# Supplementary Note: Mutations in a Nanobody Against a Perlucin-like Protein

## Target site and starting binder

The most distinctive residue of this site is an isoleucine in a loop of the target, set among acidic residues that give the surface around it a negative character. Beside it, a helix offers leucine, methionine, serine, tyrosine and aspartate. The target is the perlucin-like protein of the oyster *Crassostrea virginica*, and the binder is a nanobody. All structures and effects described here are computed, not measured by experiment.

Target sequence: MRTMKTYIAILVGILAIQIAESAQSCKKGWILYDKRCYIFSKSPVPFLDAMSACYDLGAQLLEIRDRFEEKWVDLQCRLRGYTYGVWLGFSDIQTEGQFVSLTDARSVRYANWMAGYPNNLNGAEHCAMYWWSHKGWNDSPCSQKINYACTKPIENNRTC

Starting binder sequence: QVKLQESGGGLVQPGGSLRLSCASSVPFSPGWLLGWYRQAPGKQRELVAGILGPRLIQYADSVKGRFTISRDDAKNTVFLQMNSLTTEDTAVYYCNAKSINPGRGKSYWGQGTQVTVSS

Computed backbone of the complex, before any changes:
Amino acid sequence: MRTMKTYIAILVGILAIQIAESAQSCKKGWILYDKRCYIFSKSPVPFLDAMSACYDLGAQLLEIRDRFEEKWVDLQCRLRGYTYGVWLGFSDIQTEGQFVSLTDARSVRYANWMAGYPNNLNGAEHCAMYWWSHKGWNDSPCSQKINYACTKPIENNRTC
Amino acid sequence: QVKLQESGGGLVQPGGSLRLSCASSVPFSPGWLLGWYRQAPGKQRELVAGILGPRLIQYADSVKGRFTISRDDAKNTVFLQMNSLTTEDTAVYYCNAKSINPGRGKSYWGQGTQVTVSS
């Protein structure tokens, strides 16, 4: 009886802490993953529209940084029934063939390009995207309509 | 703080041309998304053209083939060449610059310049 009451009190206390932390982490409509808030688009759009939408929300276009985040993003695409996947905030605009983060201009540390990609075809400009049905990154025409995700740090990160 | 100033608006006849300029108080970084928007009376502001870096350009369908966006980073300026103007192009045109620094997006707007296409 006393041991059971102690376990129940500890579990209730842990849950209350988790609920309070969650309530402070992300605004309504954003979902929490790994100390960041994410919002996934309802409609597919061209790359620059996706980038602009994220900037207007005070966020950045998604940059997949490791395989765990990629698996979580894959799940989000599947749950939403996206036709292709999501745009990625990596670009070779400054130096063709050299993809860098649009956020900090550093080299991409984690990449999961599909075999033979990026292929830098002549013609229309190509932009990086995660293609969930093929489990890899592709370079698609930037004018193509593809869904996107925006991300930003949790709002209560003053103490970093 | 970033300040944007548009110029080059005015009154023009249908079929005419105008060139808008937008001067920035600071240099554009290559990762900045630059653009022109317009707002006609009673309508929402809409994208006209956007440019990221030297070569990634997007136009609204209504202006493709008639308008050209360009940037001159040495002059901290973005341009919009508008050809074959119609009365439906009448609006206030706004320059926009979007940056992400430090790790957060920011959007800067000019005051706007009136373009009026009238017979």

Numbering is sequential along each chain. The isoleucine is target I93, with D92, E96 and E125 nearby; the helix carries L48, M51, S52, Y55 and D56. In the starting binder, CDR1 places P30 against target Q94 and L33 against L48 and S52. In CDR2, L52, P54 and L56 all reach I93, R55 pairs with E125, and Q58 hydrogen-bonds to D49. In CDR3, K98 pairs with D56, while I100 lies against Y55, Q60 and T103. Each step below is compared with the running best, which at first is this starting binder.

## P30Q and R55Y

Entry note: the P30Q and R55Y variant of this binder is predicted to bind the target less tightly than the running best, which stays unchanged. In CDR1, Q30 keeps the contact with target Q94 and adds a hydrogen bond to it. In CDR2, R55 had a salt bridge with E125 and a hydrogen bond to the backbone of D92; Y55 of the binder keeps only I93. A likely reason is that neutral tyrosine cannot replace arginine's charge beside these acids.

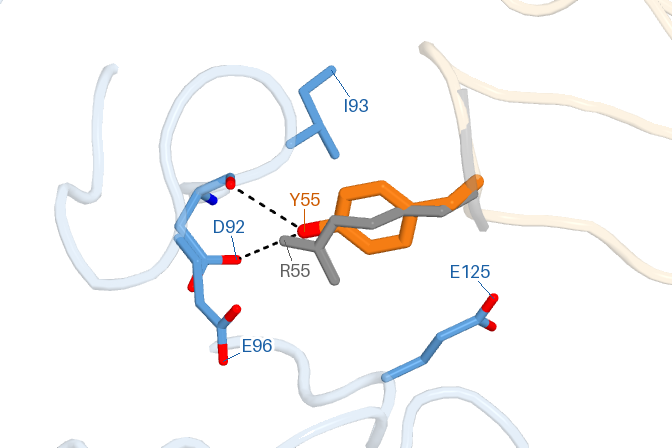
Close-up of R55Y, with the old side chain in gray, the new one in orange and target residues D92, I93, E96 and E125 in blue. Dashes in these pictures mark polar contacts in a single prediction; a bond that most other predictions lack is treated as absent in the text.

## L56I and S99D

Variant L56I with S99D, scored against the target: a predicted loss in affinity, so neither mutation is kept. In CDR2, L56 touches F47, L48, I93, E125 and C142; I56 gives up F47 and E125 but gains C127. In CDR3, residue 99 only grazes target Y55 before and after. The different shape of isoleucine may fit this patch less well, though the two mutations are not separated.

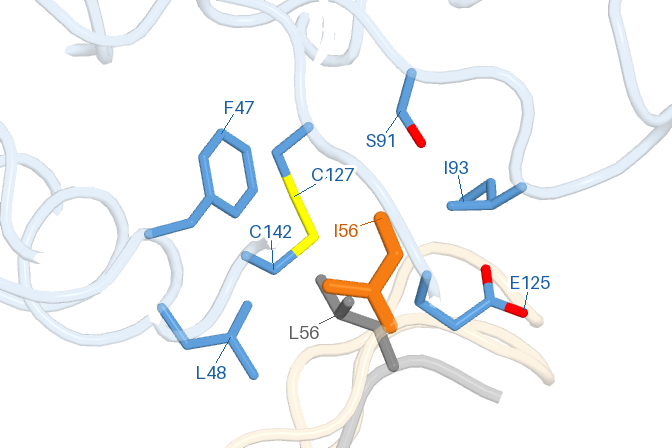
Close-up of L56I, with target residues F47, L48, S91, I93, E125, C127 and C142.

## R55F and G105R

With R55F and G105R together, predicted binding deteriorates sharply versus the running best, which remains the starting binder. R55 again gives up its place among D92, I93 and E125, while G105, in CDR3, had only slight contact with Y55, G58 and A59. The model does not place either new side chain reliably, so the new contacts cannot be read. Loss of the positive charge at position 55 is a plausible contributor, but the share due to G105R is unknown.

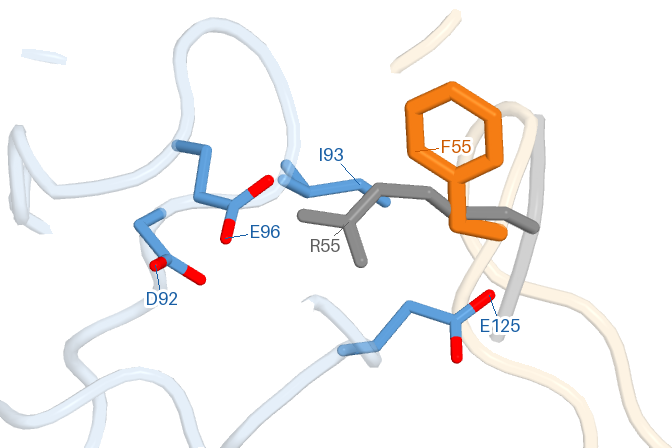
Close-up of R55F, with target residues D92, I93, E96 and E125.

## P54Y and I100F

Looking at P54Y and I100F, the predicted binding verdict is favorable, and both mutations enter the running best. In CDR2, P54 touches I93, whereas Y54 holds no lasting contact with the target. In CDR3, F100 keeps I100's neighbors Y55, Q60 and T103 and adds A59. Nearby, L33 gains M51 and Y55, and L52 gains L102. The larger aromatic ring at position 100 may cover more of the surface, but the pair was tried only together.

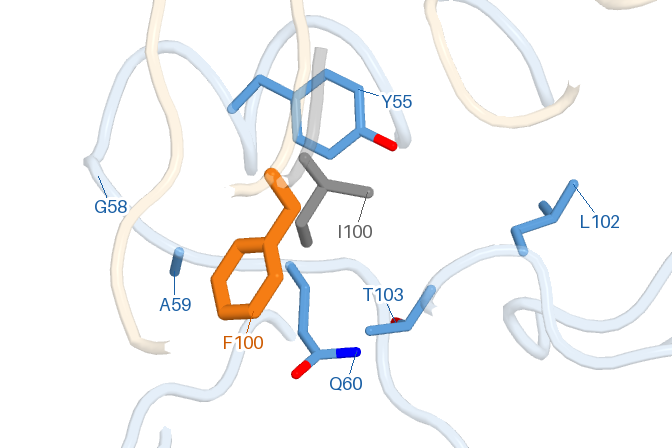
Close-up of I100F, with target residues Y55, G58, A59, Q60, L102 and T103.

## G31A and R55H

Against the running best, G31A with R55H is predicted to leave the binder a poorer binder, and neither is adopted. G31, in CDR1, makes a hydrogen bond to target Y55 through its own backbone; A31 has only faint contacts. R55 now bridges D92 and E96, but H55 touches A124 instead. Histidine usually carries little positive charge, which probably suits these acids less well than arginine.

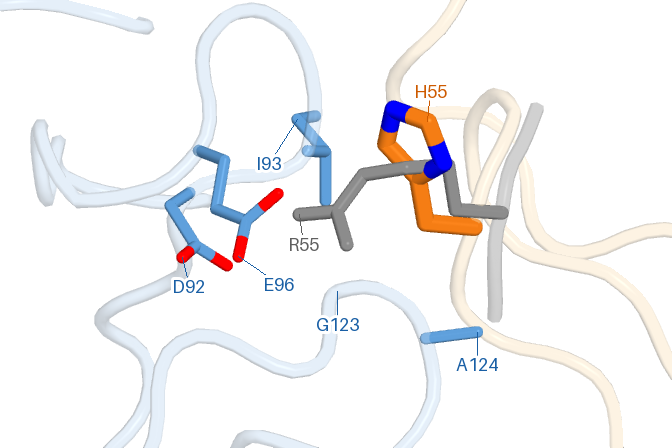
Close-up of R55H, with target residues D92, I93, E96, G123 and A124.

## G103P

Entry note: the G103P variant of this binder is predicted to bind the target less tightly than the running best, which does not change. This CDR3 residue has only light contact with G58, K152 and P153, and proline loses the last of these. The larger changes lie elsewhere: R55 loses its salt bridge with E96, L56 loses L48, and the backbone hydrogen bond between binder G105 and target G58 disappears. Proline's rigidity may disturb the loop.

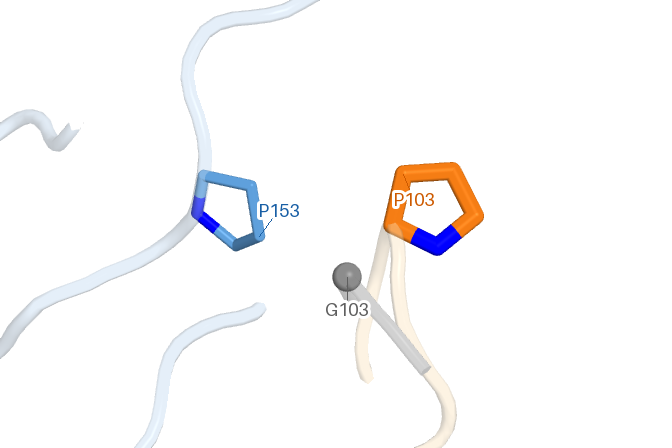
Close-up of G103P, with target residue P153.

## K106F

Variant K106F, scored against the target: no clear change in predicted affinity, and the running best keeps its lysine. K106, in CDR3, only brushes Y55, and F106 finds no stable contact at all. F100 trades T103 for G58, and the G105 backbone bond to G58 is lost. The small role of this side chain is consistent with the flat result.

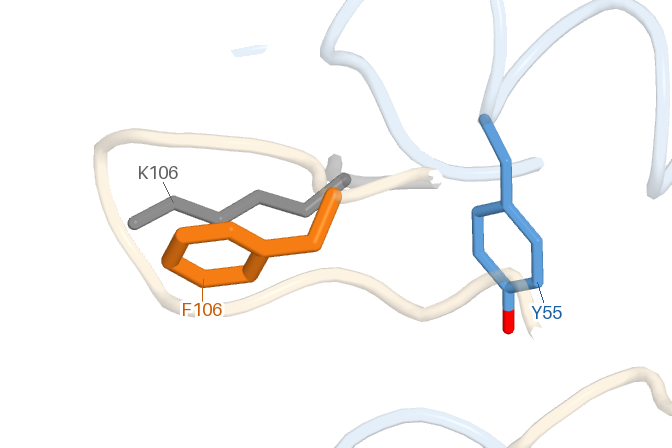
Close-up of K106F, with target residue Y55.

## G31Y and K98H

With G31Y and K98H in place, predicted binding deteriorates greatly versus the running best, so both are dropped. Y31 gains I93, Q94, V100 and A105 but loses the backbone hydrogen bond to target Y55. In CDR3, K98 has a salt bridge with D56 and a hydrogen bond to S52; H98 keeps only packing against S52 and Y55. The weaker positive charge opposite D56 is one likely cause, though the mutations are not isolated.

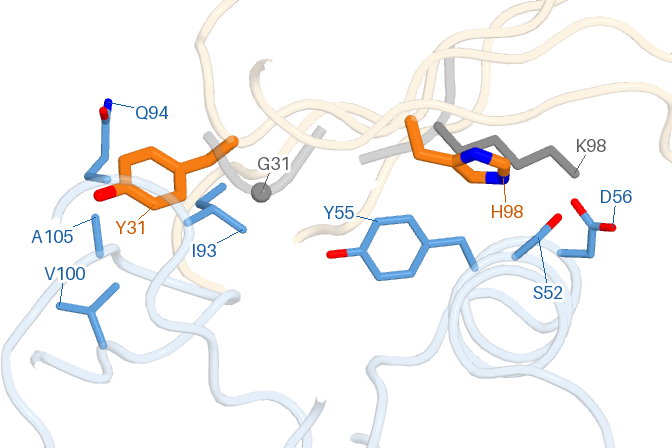
Close-up of K98H and G31Y, with target residues S52, Y55, D56, I93, Q94, V100 and A105.

## R55L and S99E

Looking at R55L and S99E, the predicted binding verdict is strongly unfavorable, and the running best stands. L55 has slight contact with I93 and none of arginine's links to D92 and E96. E99, like S99, only grazes Y55. A nonpolar side chain cannot answer the acids around position 55, which may account for part of the loss.

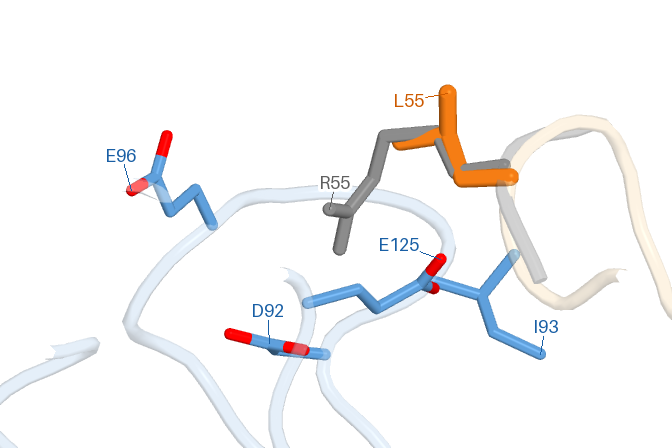
Close-up of R55L, with target residues D92, I93, E96 and E125.

## S107I

Against the running best, S107I is predicted to leave the binder a better binder, and I107 is carried forward with Y54 and F100. At this CDR3 position, serine makes slight contact with D56, while isoleucine rests against it more fully. F100 gains G58 but loses T103, and K98 loses its packing against S52. The bulkier side chain may bury more surface, but the contacts explain the gain only in part.

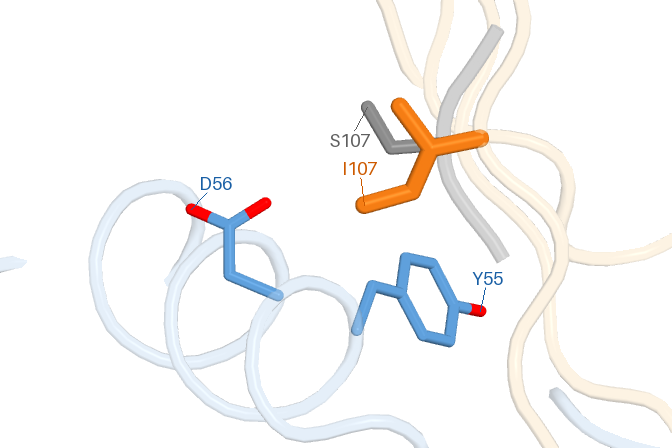
Close-up of S107I, with target residues Y55 and D56.

## P30F and F100Y

Entry note: the P30F and F100Y variant of this binder is predicted to bind the target more tightly than the running best, and it takes that place. P30 had little more than a faint touch on L102; F30 reaches I93, Q94, V100, L102 and A105. Y100 keeps Y55, G58, A59 and Q60, exchanging K152 for T103. R55 also regains packing against I93. The broad new contact of F30 is a plausible source of the gain, but the two mutations share the credit.

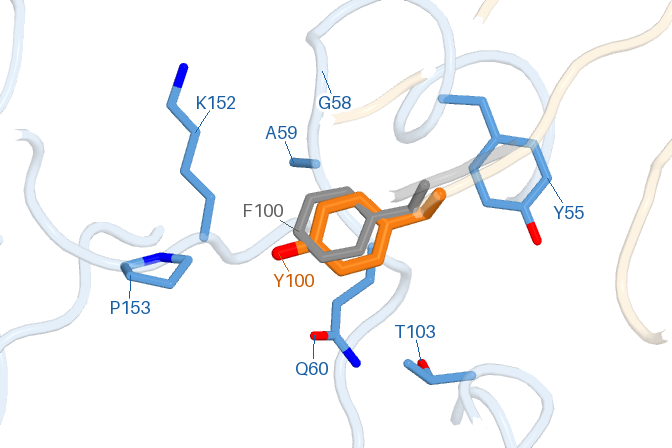
Close-up of F100Y, with target residues Y55, G58, A59, Q60, T103, K152 and P153.

## S99V

Variant S99V, scored against the target: no clear change in predicted affinity, so S99 remains. Both side chains make the same slight contact with Y55, which fits the small effect.

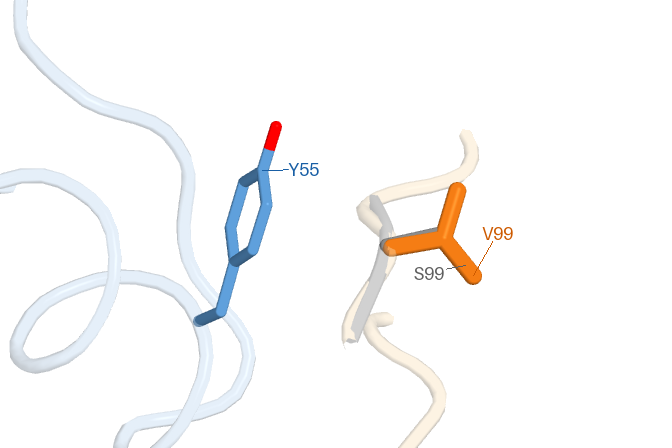
Close-up of S99V, with target residue Y55.

## G50D and P102V

With G50D and P102V, predicted binding holds steady versus the running best, and neither is taken up. D50, in CDR2, gains contact with L48 but sits near D49, a like charge. In CDR3, P102 touches T103, and V102 does not hold that contact. Gains and losses may offset each other.

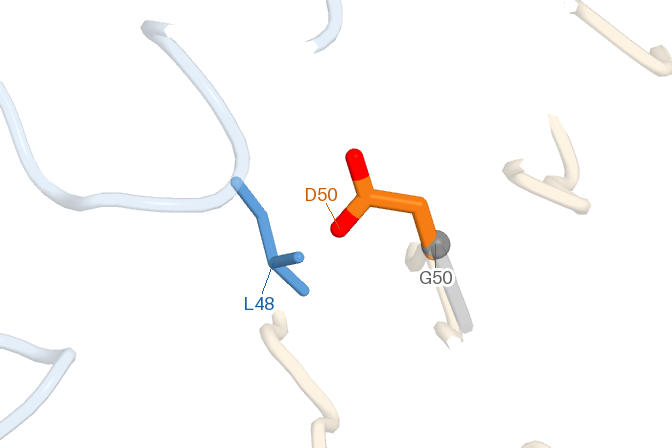
Close-up of G50D, with target residue L48.

## L33A and K98E

Looking at L33A and K98E, the predicted binding verdict is strongly unfavorable, and the running best keeps both original residues. L33 touches L48, M51, S52 and Y55, while K98 pairs with D56. Neither replacement is placed reliably by the model. Glutamate would put a negative charge where lysine meets an aspartate, a probable but not isolated cause.

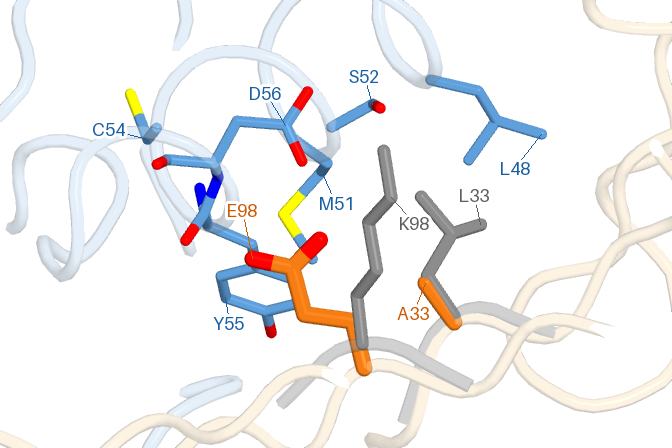
Close-up of K98E and L33A, laid onto the earlier design's pose, with target residues L48, M51, S52, C54, Y55 and D56.

## L52A and I107M

Against the running best, L52A with I107M is predicted to leave the binder a poorer binder, and both are set aside. L52 spans L48, M51, I93 and L102; A52 keeps only M51. M107 has a lighter contact with D56 than I107. F30 also loses I93 and V100. The small alanine probably leaves nonpolar surface uncovered.

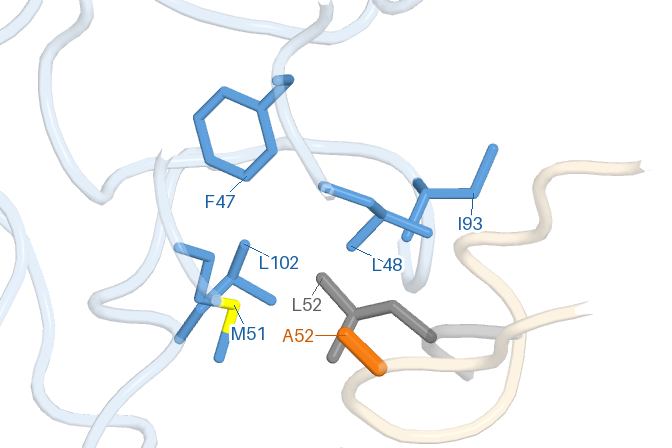
Close-up of L52A, with target residues F47, L48, M51, I93 and L102.

## F30W and G105P

Entry note: the F30W and G105P variant of this binder is predicted to bind the target about as tightly as the running best, which stays as it was. W30 keeps all of F30's contacts, adds D104, and hydrogen-bonds to the backbone of S101 and L102. P105 touches G58 more fully than glycine. The contacts do not explain why these additions bring no gain.

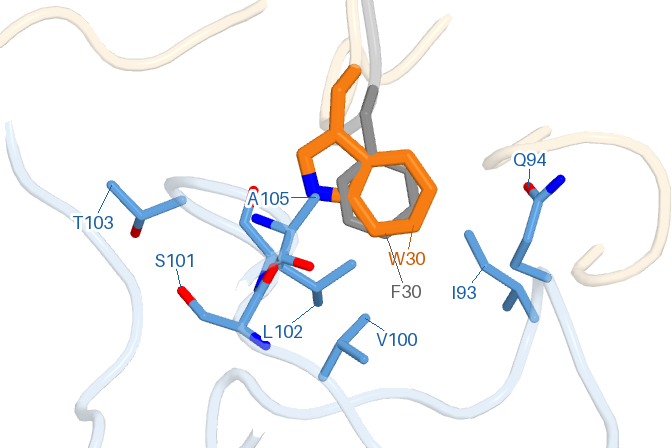
Close-up of F30W, with target residues I93, Q94, V100, S101, L102, T103 and A105.

## Overall best design

The overall best is the binder carrying P30F, P54Y, I100Y and S107I relative to the start. It is predicted to bind far better than the starting binder, and its modelled interface is confident.

Final binder sequence: QVKLQESGGGLVQPGGSLRLSCASSVPFSFGWLLGWYRQAPGKQRELVAGILGYRLIQYADSVKGRFTISRDDAKNTVFLQMNSLTTEDTAVYYCNAKSYNPGRGKIYWGQGTQVTVSS

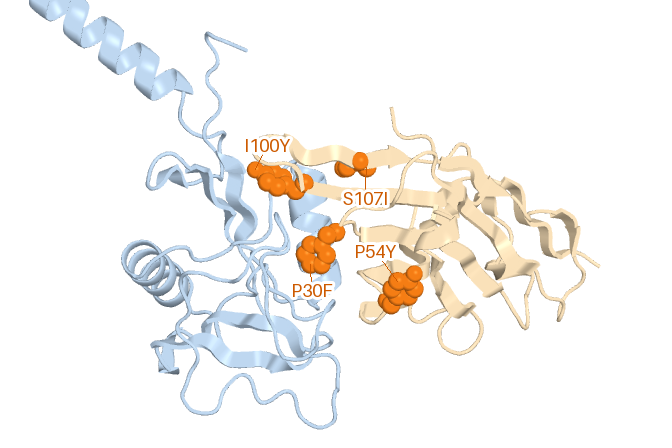
The whole final complex, with the target in pale blue, the binder in pale orange and the changed side chains as orange spheres.

## What this target wants from a binder

The predictions favor positive charge facing the target's acids. Arginine at position 55 serves D92, E96 and E125, and tyrosine, phenylalanine, histidine and leucine all accompany losses there, though always beside a second mutation. Lysine at 98 suits D56; histidine and glutamate both accompany large losses, again in pairs.

Leucines at 33, 52 and 56 cover the nonpolar patch around L48, M51 and I93, and the predictions favor keeping them, although no replacement was tested alone. An aromatic residue at 30 suits the loop from I93 to A105: phenylalanine arrives with a gain, and tryptophan shows no further benefit. At 100, phenylalanine and then tyrosine each arrive with gains, also in pairs. Isoleucine at 107 has the clearest support, because it was tested alone.

Glycine is favored at 103, where proline alone lowers predicted binding, and probably at 31, whose backbone bonds to target Y55. Positions 99 and 106 look tolerant, since valine and phenylalanine there change little. The main things to avoid are losing positive charge at 55 or 98 and trimming the leucines that cover the nonpolar patch.